# Designing a minibinder against a plant chitinase

This site on a flowering-plant (Mesangiospermae) chitinase presents helices rich in aromatic and aliphatic side chains, beside a glycine-rich loop. A binder must displace water from that uneven surface without stranding polar groups.

Target sequence: MTVQPPKPSSHAVITGQWEPSTTDRAAGRVPGFGVITNIVNGGIECGHGHDNCVADRIGFYKRYCNIFGIGYGGNLDCYKQSPFA

Starting 94-residue minibinder: SPFFNDEGFPLMLDIQPDPSKGIENLFKYDSKGELLFTFKIKNGKVFASFDGKEVELSEKNPDLDFELKPKSKEKRKYFKAFKKMAKKLLKAVQ

In silico complex, binder last:
Amino acid sequence: MTVQPPKPSSHAVITGQWEPSTTDRAAGRVPGFGVITNIVNGGIECGHGHDNCVADRIGFYKRYCNIFGIGYGGNLDCYKQSPFA
Amino acid sequence: SPFFNDEGFPLMLDIQPDPSKGIENLFKYDSKGELLFTFKIKNGKVFASFDGKEVELSEKNPDLDFELKPKSKEKRKYFKAFKKMAKKLLKAVQ
């Protein structure tokens, strides 16, 4: 049985405190808004290429970043991230 | 990469849209990792919470200083950021 890495909190990702494990990196899970989507609903939305719900989340994220004058950062989608277990 | 504000504190936008409910929460942590303020949009209405006290935002109301101004000097700098974000969000929703 392969031990799955724990889900980080979204807070740990945003503050830069989350260090992806070797398994996370192999799964394409990297810091950014995309892995936050994976935390929230990755089993449905991540890892199967383009997903309209993922694109919608990115659109909302960009809208509020623009409203508050905050940059987006990188790694915005989870299209090629394996879901958290 | 994640955004940090100019004051050295983590700034987090934890935006998790629910299409049936709109955006649930926007967050800012203090230096201890505790949730200090949030914003919520629900059915076109904007709600803001600072230090556990929530109010609905509107053009006519509220006076955020009267309703929410913290007594703590430490929290007042976050309150300034909170007020700026509240005004920007309310303008954008209209």

Initially, the binder's L13, I41, M85 and L89 gather around target Y64 and F68, while its M12 and P17 meet target I14 and F60. Each candidate mutates the parent sequence, meaning the best binder so far. All structures and effects on binding are computed, not measured.

(1) P2I replaces a loop proline with no steady target contact. Relative to the parent sequence, it is predicted to disfavor complex formation. The isoleucine reaches target G32, but the binder shifts and its P17 leaves target F60, possibly a poor exchange.

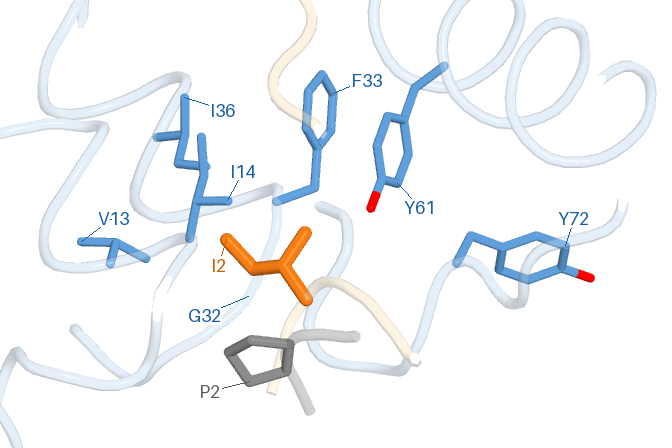
P2I near target G32 and F33, with the old side chain gray, the new one orange and target residues blue. These views use one predicted model apiece and draw its polar contacts as dashes; only those that persist from model to model count as bonds in the text.

(2) Q16F changes a first-strand glutamine resting against target V40. The variant is modelled as a roughly equivalent binder and is not kept. Phenylalanine meets the same valine in a shifted pose, so extra nonpolar bulk seems to add little.

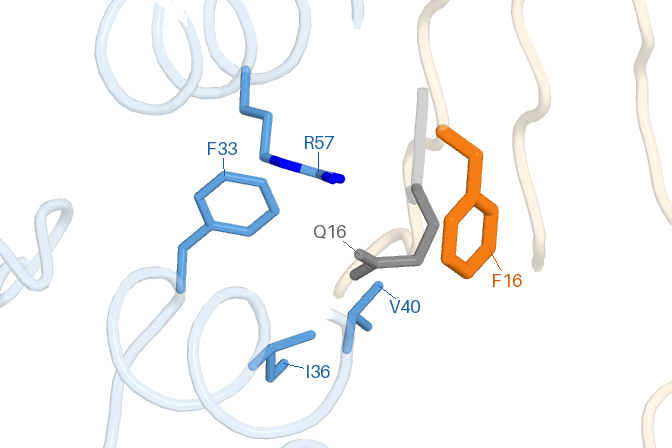
Q16F near target I36 and V40.

(3) D6E+D14G+P17L alters a loop aspartate with no steady partner, a strand aspartate grazing target S10 and H11, and the proline on target F60. Predicted affinity rises, making this the parent sequence. L17 keeps the F60 contact, and the shifted binder hydrogen-bonds its E24 to target Y64 and lays its Y29 against target I14. Leucine may cover the ring better, but no mutation is isolated.

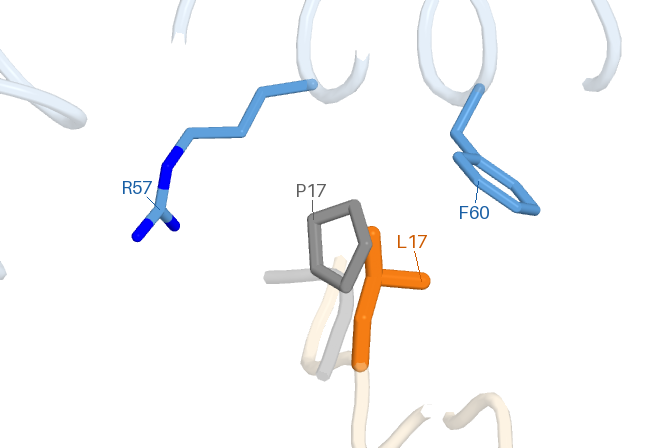
P17L beside target R57 and F60.

(4) F9Y+L11F+L17P changes binder F9, on target G16; L11, on target Y61, G71 and Y72; and L17, on target F60. The set is expected to weaken binding. The pose moves and none of the replacements makes more than glancing contact, suggesting that lost packing is the cost.

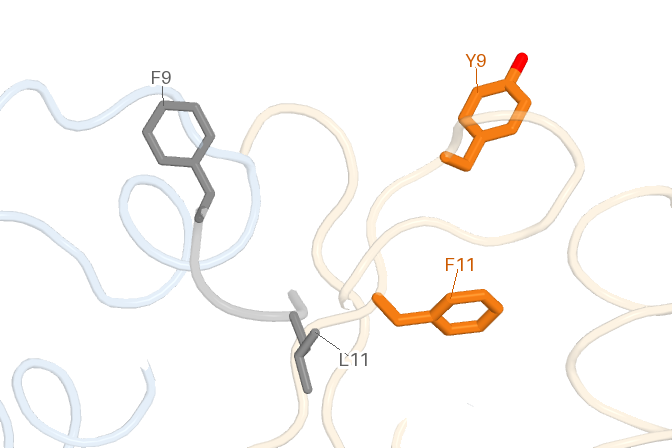
L11F and F9Y, with the old binder overlaid on the new pose.

(5) F39Q replaces a third-strand ring lying against target F68. Taken on its own, it appears to disfavor predicted binding strongly. No reliable pose emerges, so new contacts cannot be read; a polar amide is probably a poor substitute for aromatic packing.

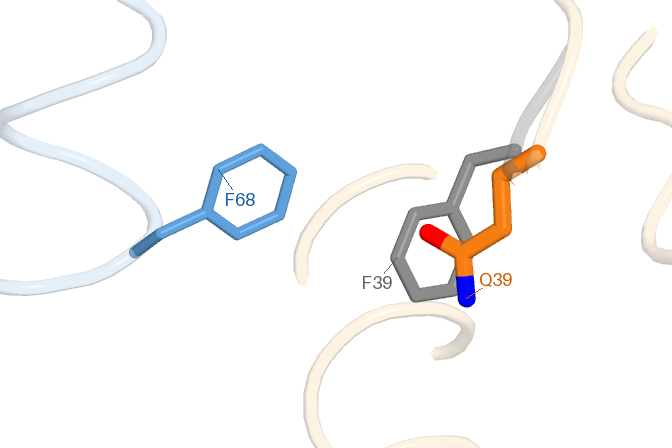
F39Q beside target F68.

(6) M12L changes a first-strand methionine touching target T15. Against the parent sequence, it is predicted to disfavor association. Leucine contacts target I14 instead, and its branched shape may fit less well than flexible methionine.

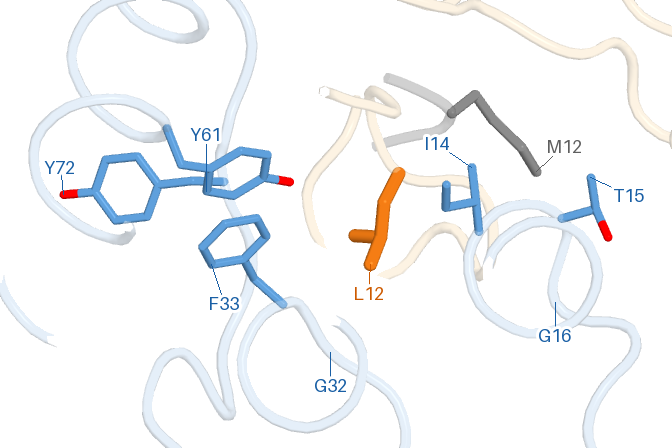
M12L near target I14 and T15.

(7) E24F removes the second-strand glutamate that lies against target Y64 and hydrogen-bonds to it. The variant is modelled as a far weaker binder. It cannot be placed with confidence, plausibly because a phenyl ring cannot replace that hydrogen bond.

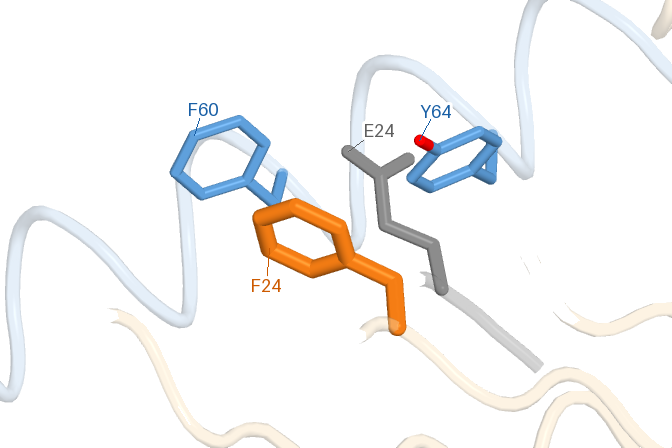
E24F near target F60 and Y64.

(8) K28L+K88R changes a second-strand lysine without a steady partner and a helix lysine against target I67 and F68. The result is a predicted affinity gain, and both are carried forward. In a shifted pose, L28 meets target F68, while R88 hydrogen-bonds to the backbone of target N66 and I67. Either added burial or arginine's multiple donors could be responsible.

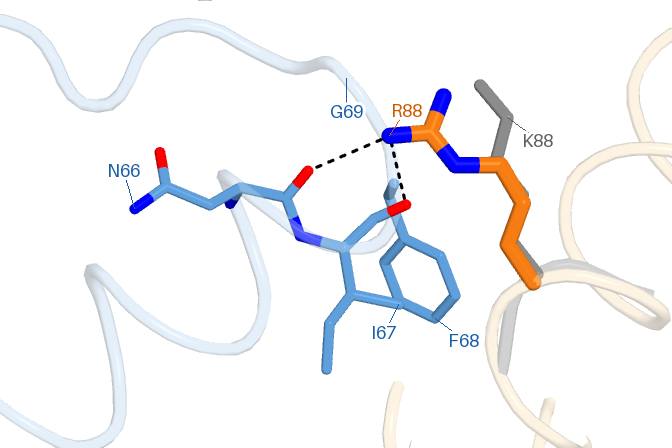
K88R beside target N66, I67 and F68.

(9) F4L+Y29H+L89M changes binder F4, grazing target G69 and I70; Y29, on target H11, I14 and T15; and L89, on target Y64 and F68. Binding is expected to weaken. L4 and M89 keep their partners, but H29 loses target I14, and binder R88 loses its bond to target N66. The smaller ring may contribute, though it is not tested alone.

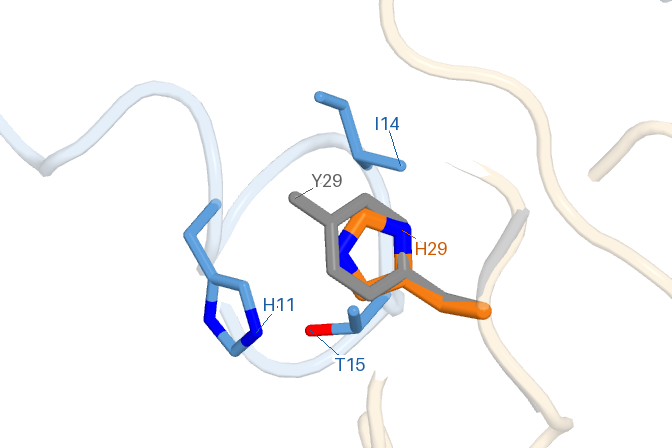
Y29H beside target H11, I14 and T15.

(10) L26V shortens a second-strand leucine spanning target Y64 and F68. By itself, it favors computed binding and enters the parent sequence. Valine keeps only Y64, but binder L13 gains target I70, and binder I15 and E24 gain target F60. The smaller residue may let its neighbors settle closer.

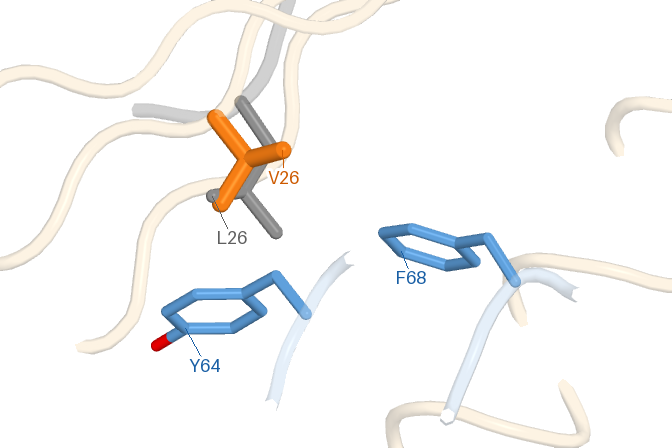
L26V beside target Y64 and F68.

(11) L17R replaces the leucine against target R57 and F60. Relative to the parent sequence, it is predicted to disfavor complex formation sharply. Arginine retains only F60, and binder I15 leaves target F33 and F60. A positive charge near target R57 probably compounds the poorer packing.

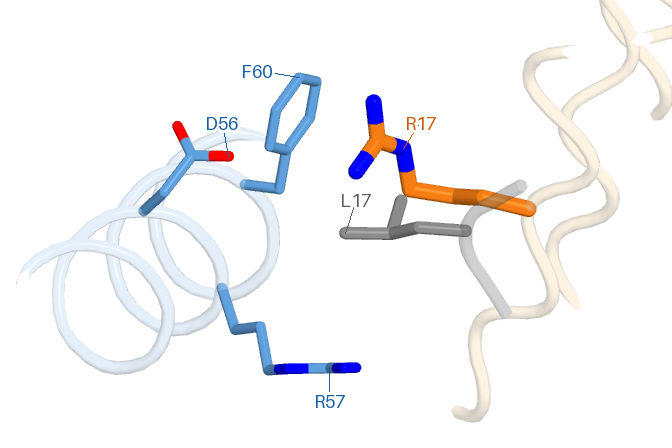
L17R near target D56, R57 and F60.

(12) F66K changes a binder loop residue with no lasting target contact. Modelled binding is about equivalent, and the parent sequence stays. The lysine finds no partner either, which likely explains the indifference.

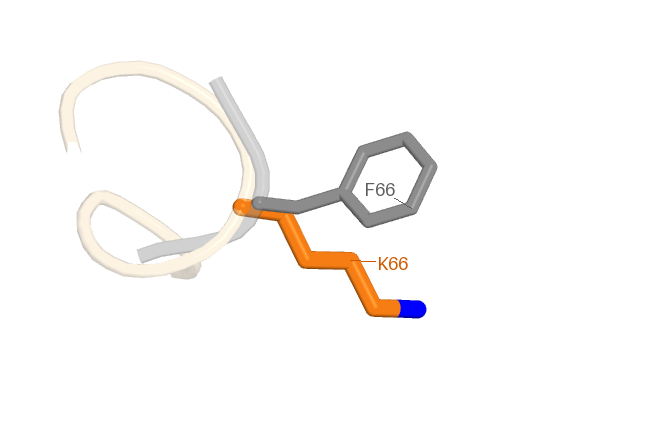
F66K, with no target residue near enough to draw.

(13) S1E+F3L+L17K alters two loop residues brushing target G71 and I70, plus the leucine on target R57 and F60. A large loss of predicted affinity follows. Both loop contacts fade, K17 only skims F60, and binder I15 again leaves target F33 and F60. The resemblance to L17R implicates positive charge at position 17, without excluding the other mutations.

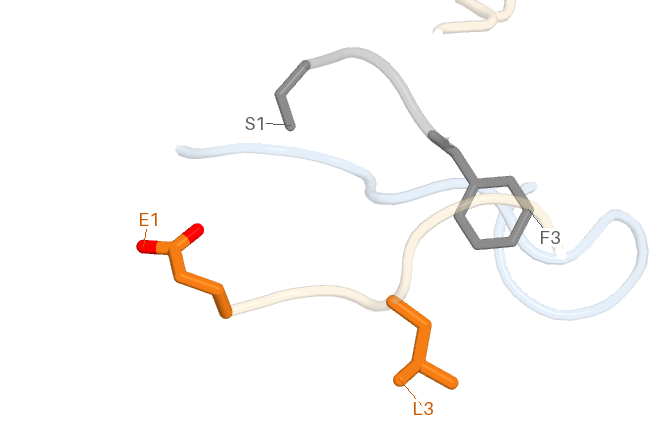
F3L and S1E, with the old binder overlaid on the new pose.

(14) F4K+F9Q+V26L changes two loop phenylalanines now lacking steady contacts and the valine on target Y64. The set is expected to improve binding and becomes the parent sequence. L26 regains target F68, K4 grazes the target's glycine-rich loop, and Q9 stays free. Binder F3, E6 and L11 gain target Y72, G69 and I70, respectively. Since valine previously beat leucine, the benefit may come from these loop contacts, but the mutations are not separated.

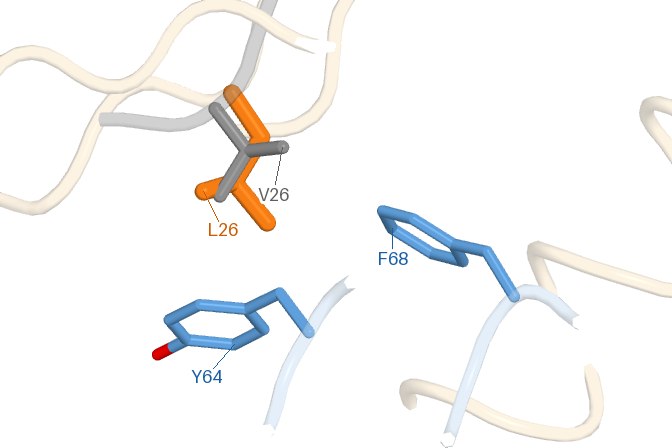
V26L beside target Y64 and F68.

(15) M12Y+I23Q+E59D changes the methionine on target I14 and T15 and two residues without steady contacts. Together they appear to disfavor predicted binding. Y12 keeps both partners and the other two remain unengaged, but binder F3 and E6 lose target Y72, G73 and G69. Those losses may outweigh contacts gained elsewhere.

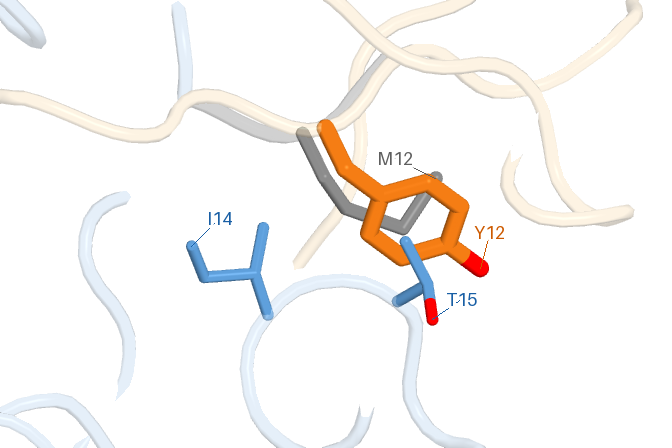
M12Y, from the triple mutant, beside target I14 and T15.

(16) M12Y+I41V pairs the same methionine mutation with shortening of a third-strand isoleucine on target Y64. Compared with the parent sequence, complex formation is predicted to be far less favorable. Both positions keep their partners and the same loop contacts disappear, so contacts alone do not explain the larger drop.

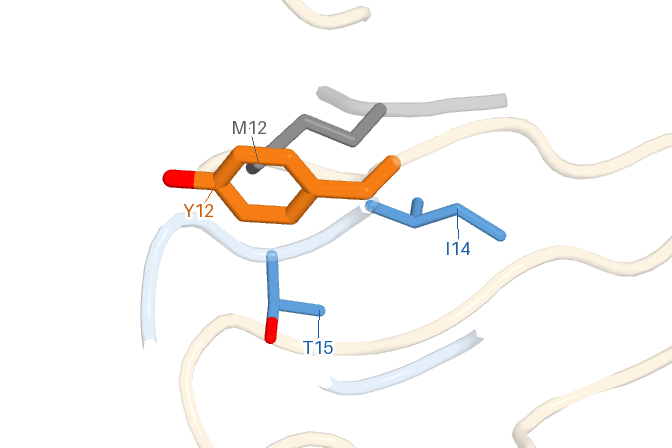
M12Y, from the double mutant, beside target I14 and T15.

(17) M12Y alone replaces the methionine on target I14 and T15. The variant is modelled as a weaker binder. Contacts are unchanged and offer no explanation, though a rigid ring may fit less comfortably. This mutation could account for candidate 15, and the steeper fall in candidate 16 suggests an added cost from I41V.

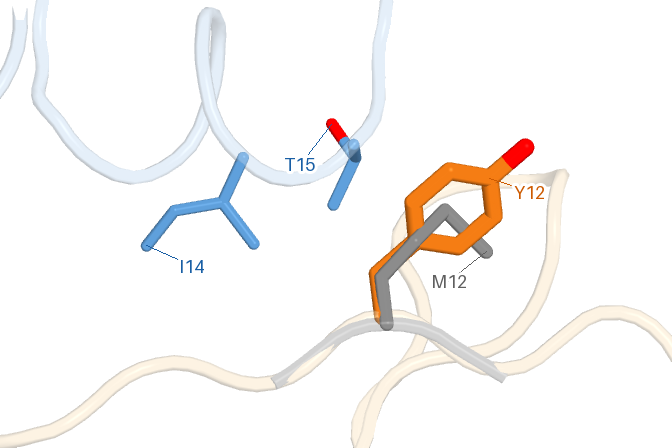
M12Y alone beside target I14 and T15.

Candidate 14 is the best overall, with a confidently modelled interface and far better predicted binding than the start. It carries F4K+D6E+F9Q+D14G+P17L+K28L+K88R, position 26 having returned to leucine.

Final sequence: SPFKNEEGQPLMLGIQLDPSKGIENLFLYDSKGELLFTFKIKNGKVFASFDGKEVELSEKNPDLDFELKPKSKEKRKYFKAFKKMAKRLLKAVQ

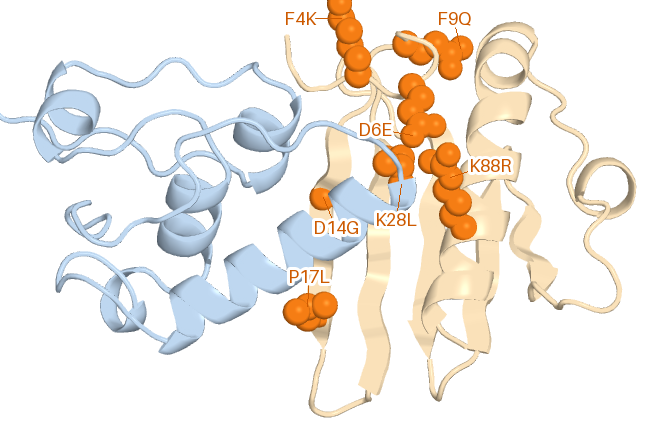
The final complex, with the target pale blue, the binder pale orange and side chains that differ from the start as orange spheres.

The predictions favor a nonpolar cradle around target Y64 and F68, built from binder L13, F39, I41, M85, L89 and leucine or valine at 26. On its flanks, they favor leucine at 17 against target F60, and flexible M12 with aromatic Y29 against target I14 and T15. Polar residues fit where they have partners: binder E24 hydrogen-bonds to target Y64, and R88 rests on target I67, although its backbone bonds do not persist. Contact between the binder's N-terminal loop and the target's glycine-rich loop also seems helpful. The predictions argue against positive charge or proline at binder position 17, leucine or tyrosine at 12, phenylalanine at 24, glutamine at 39 and, probably, a shorter side chain at 41.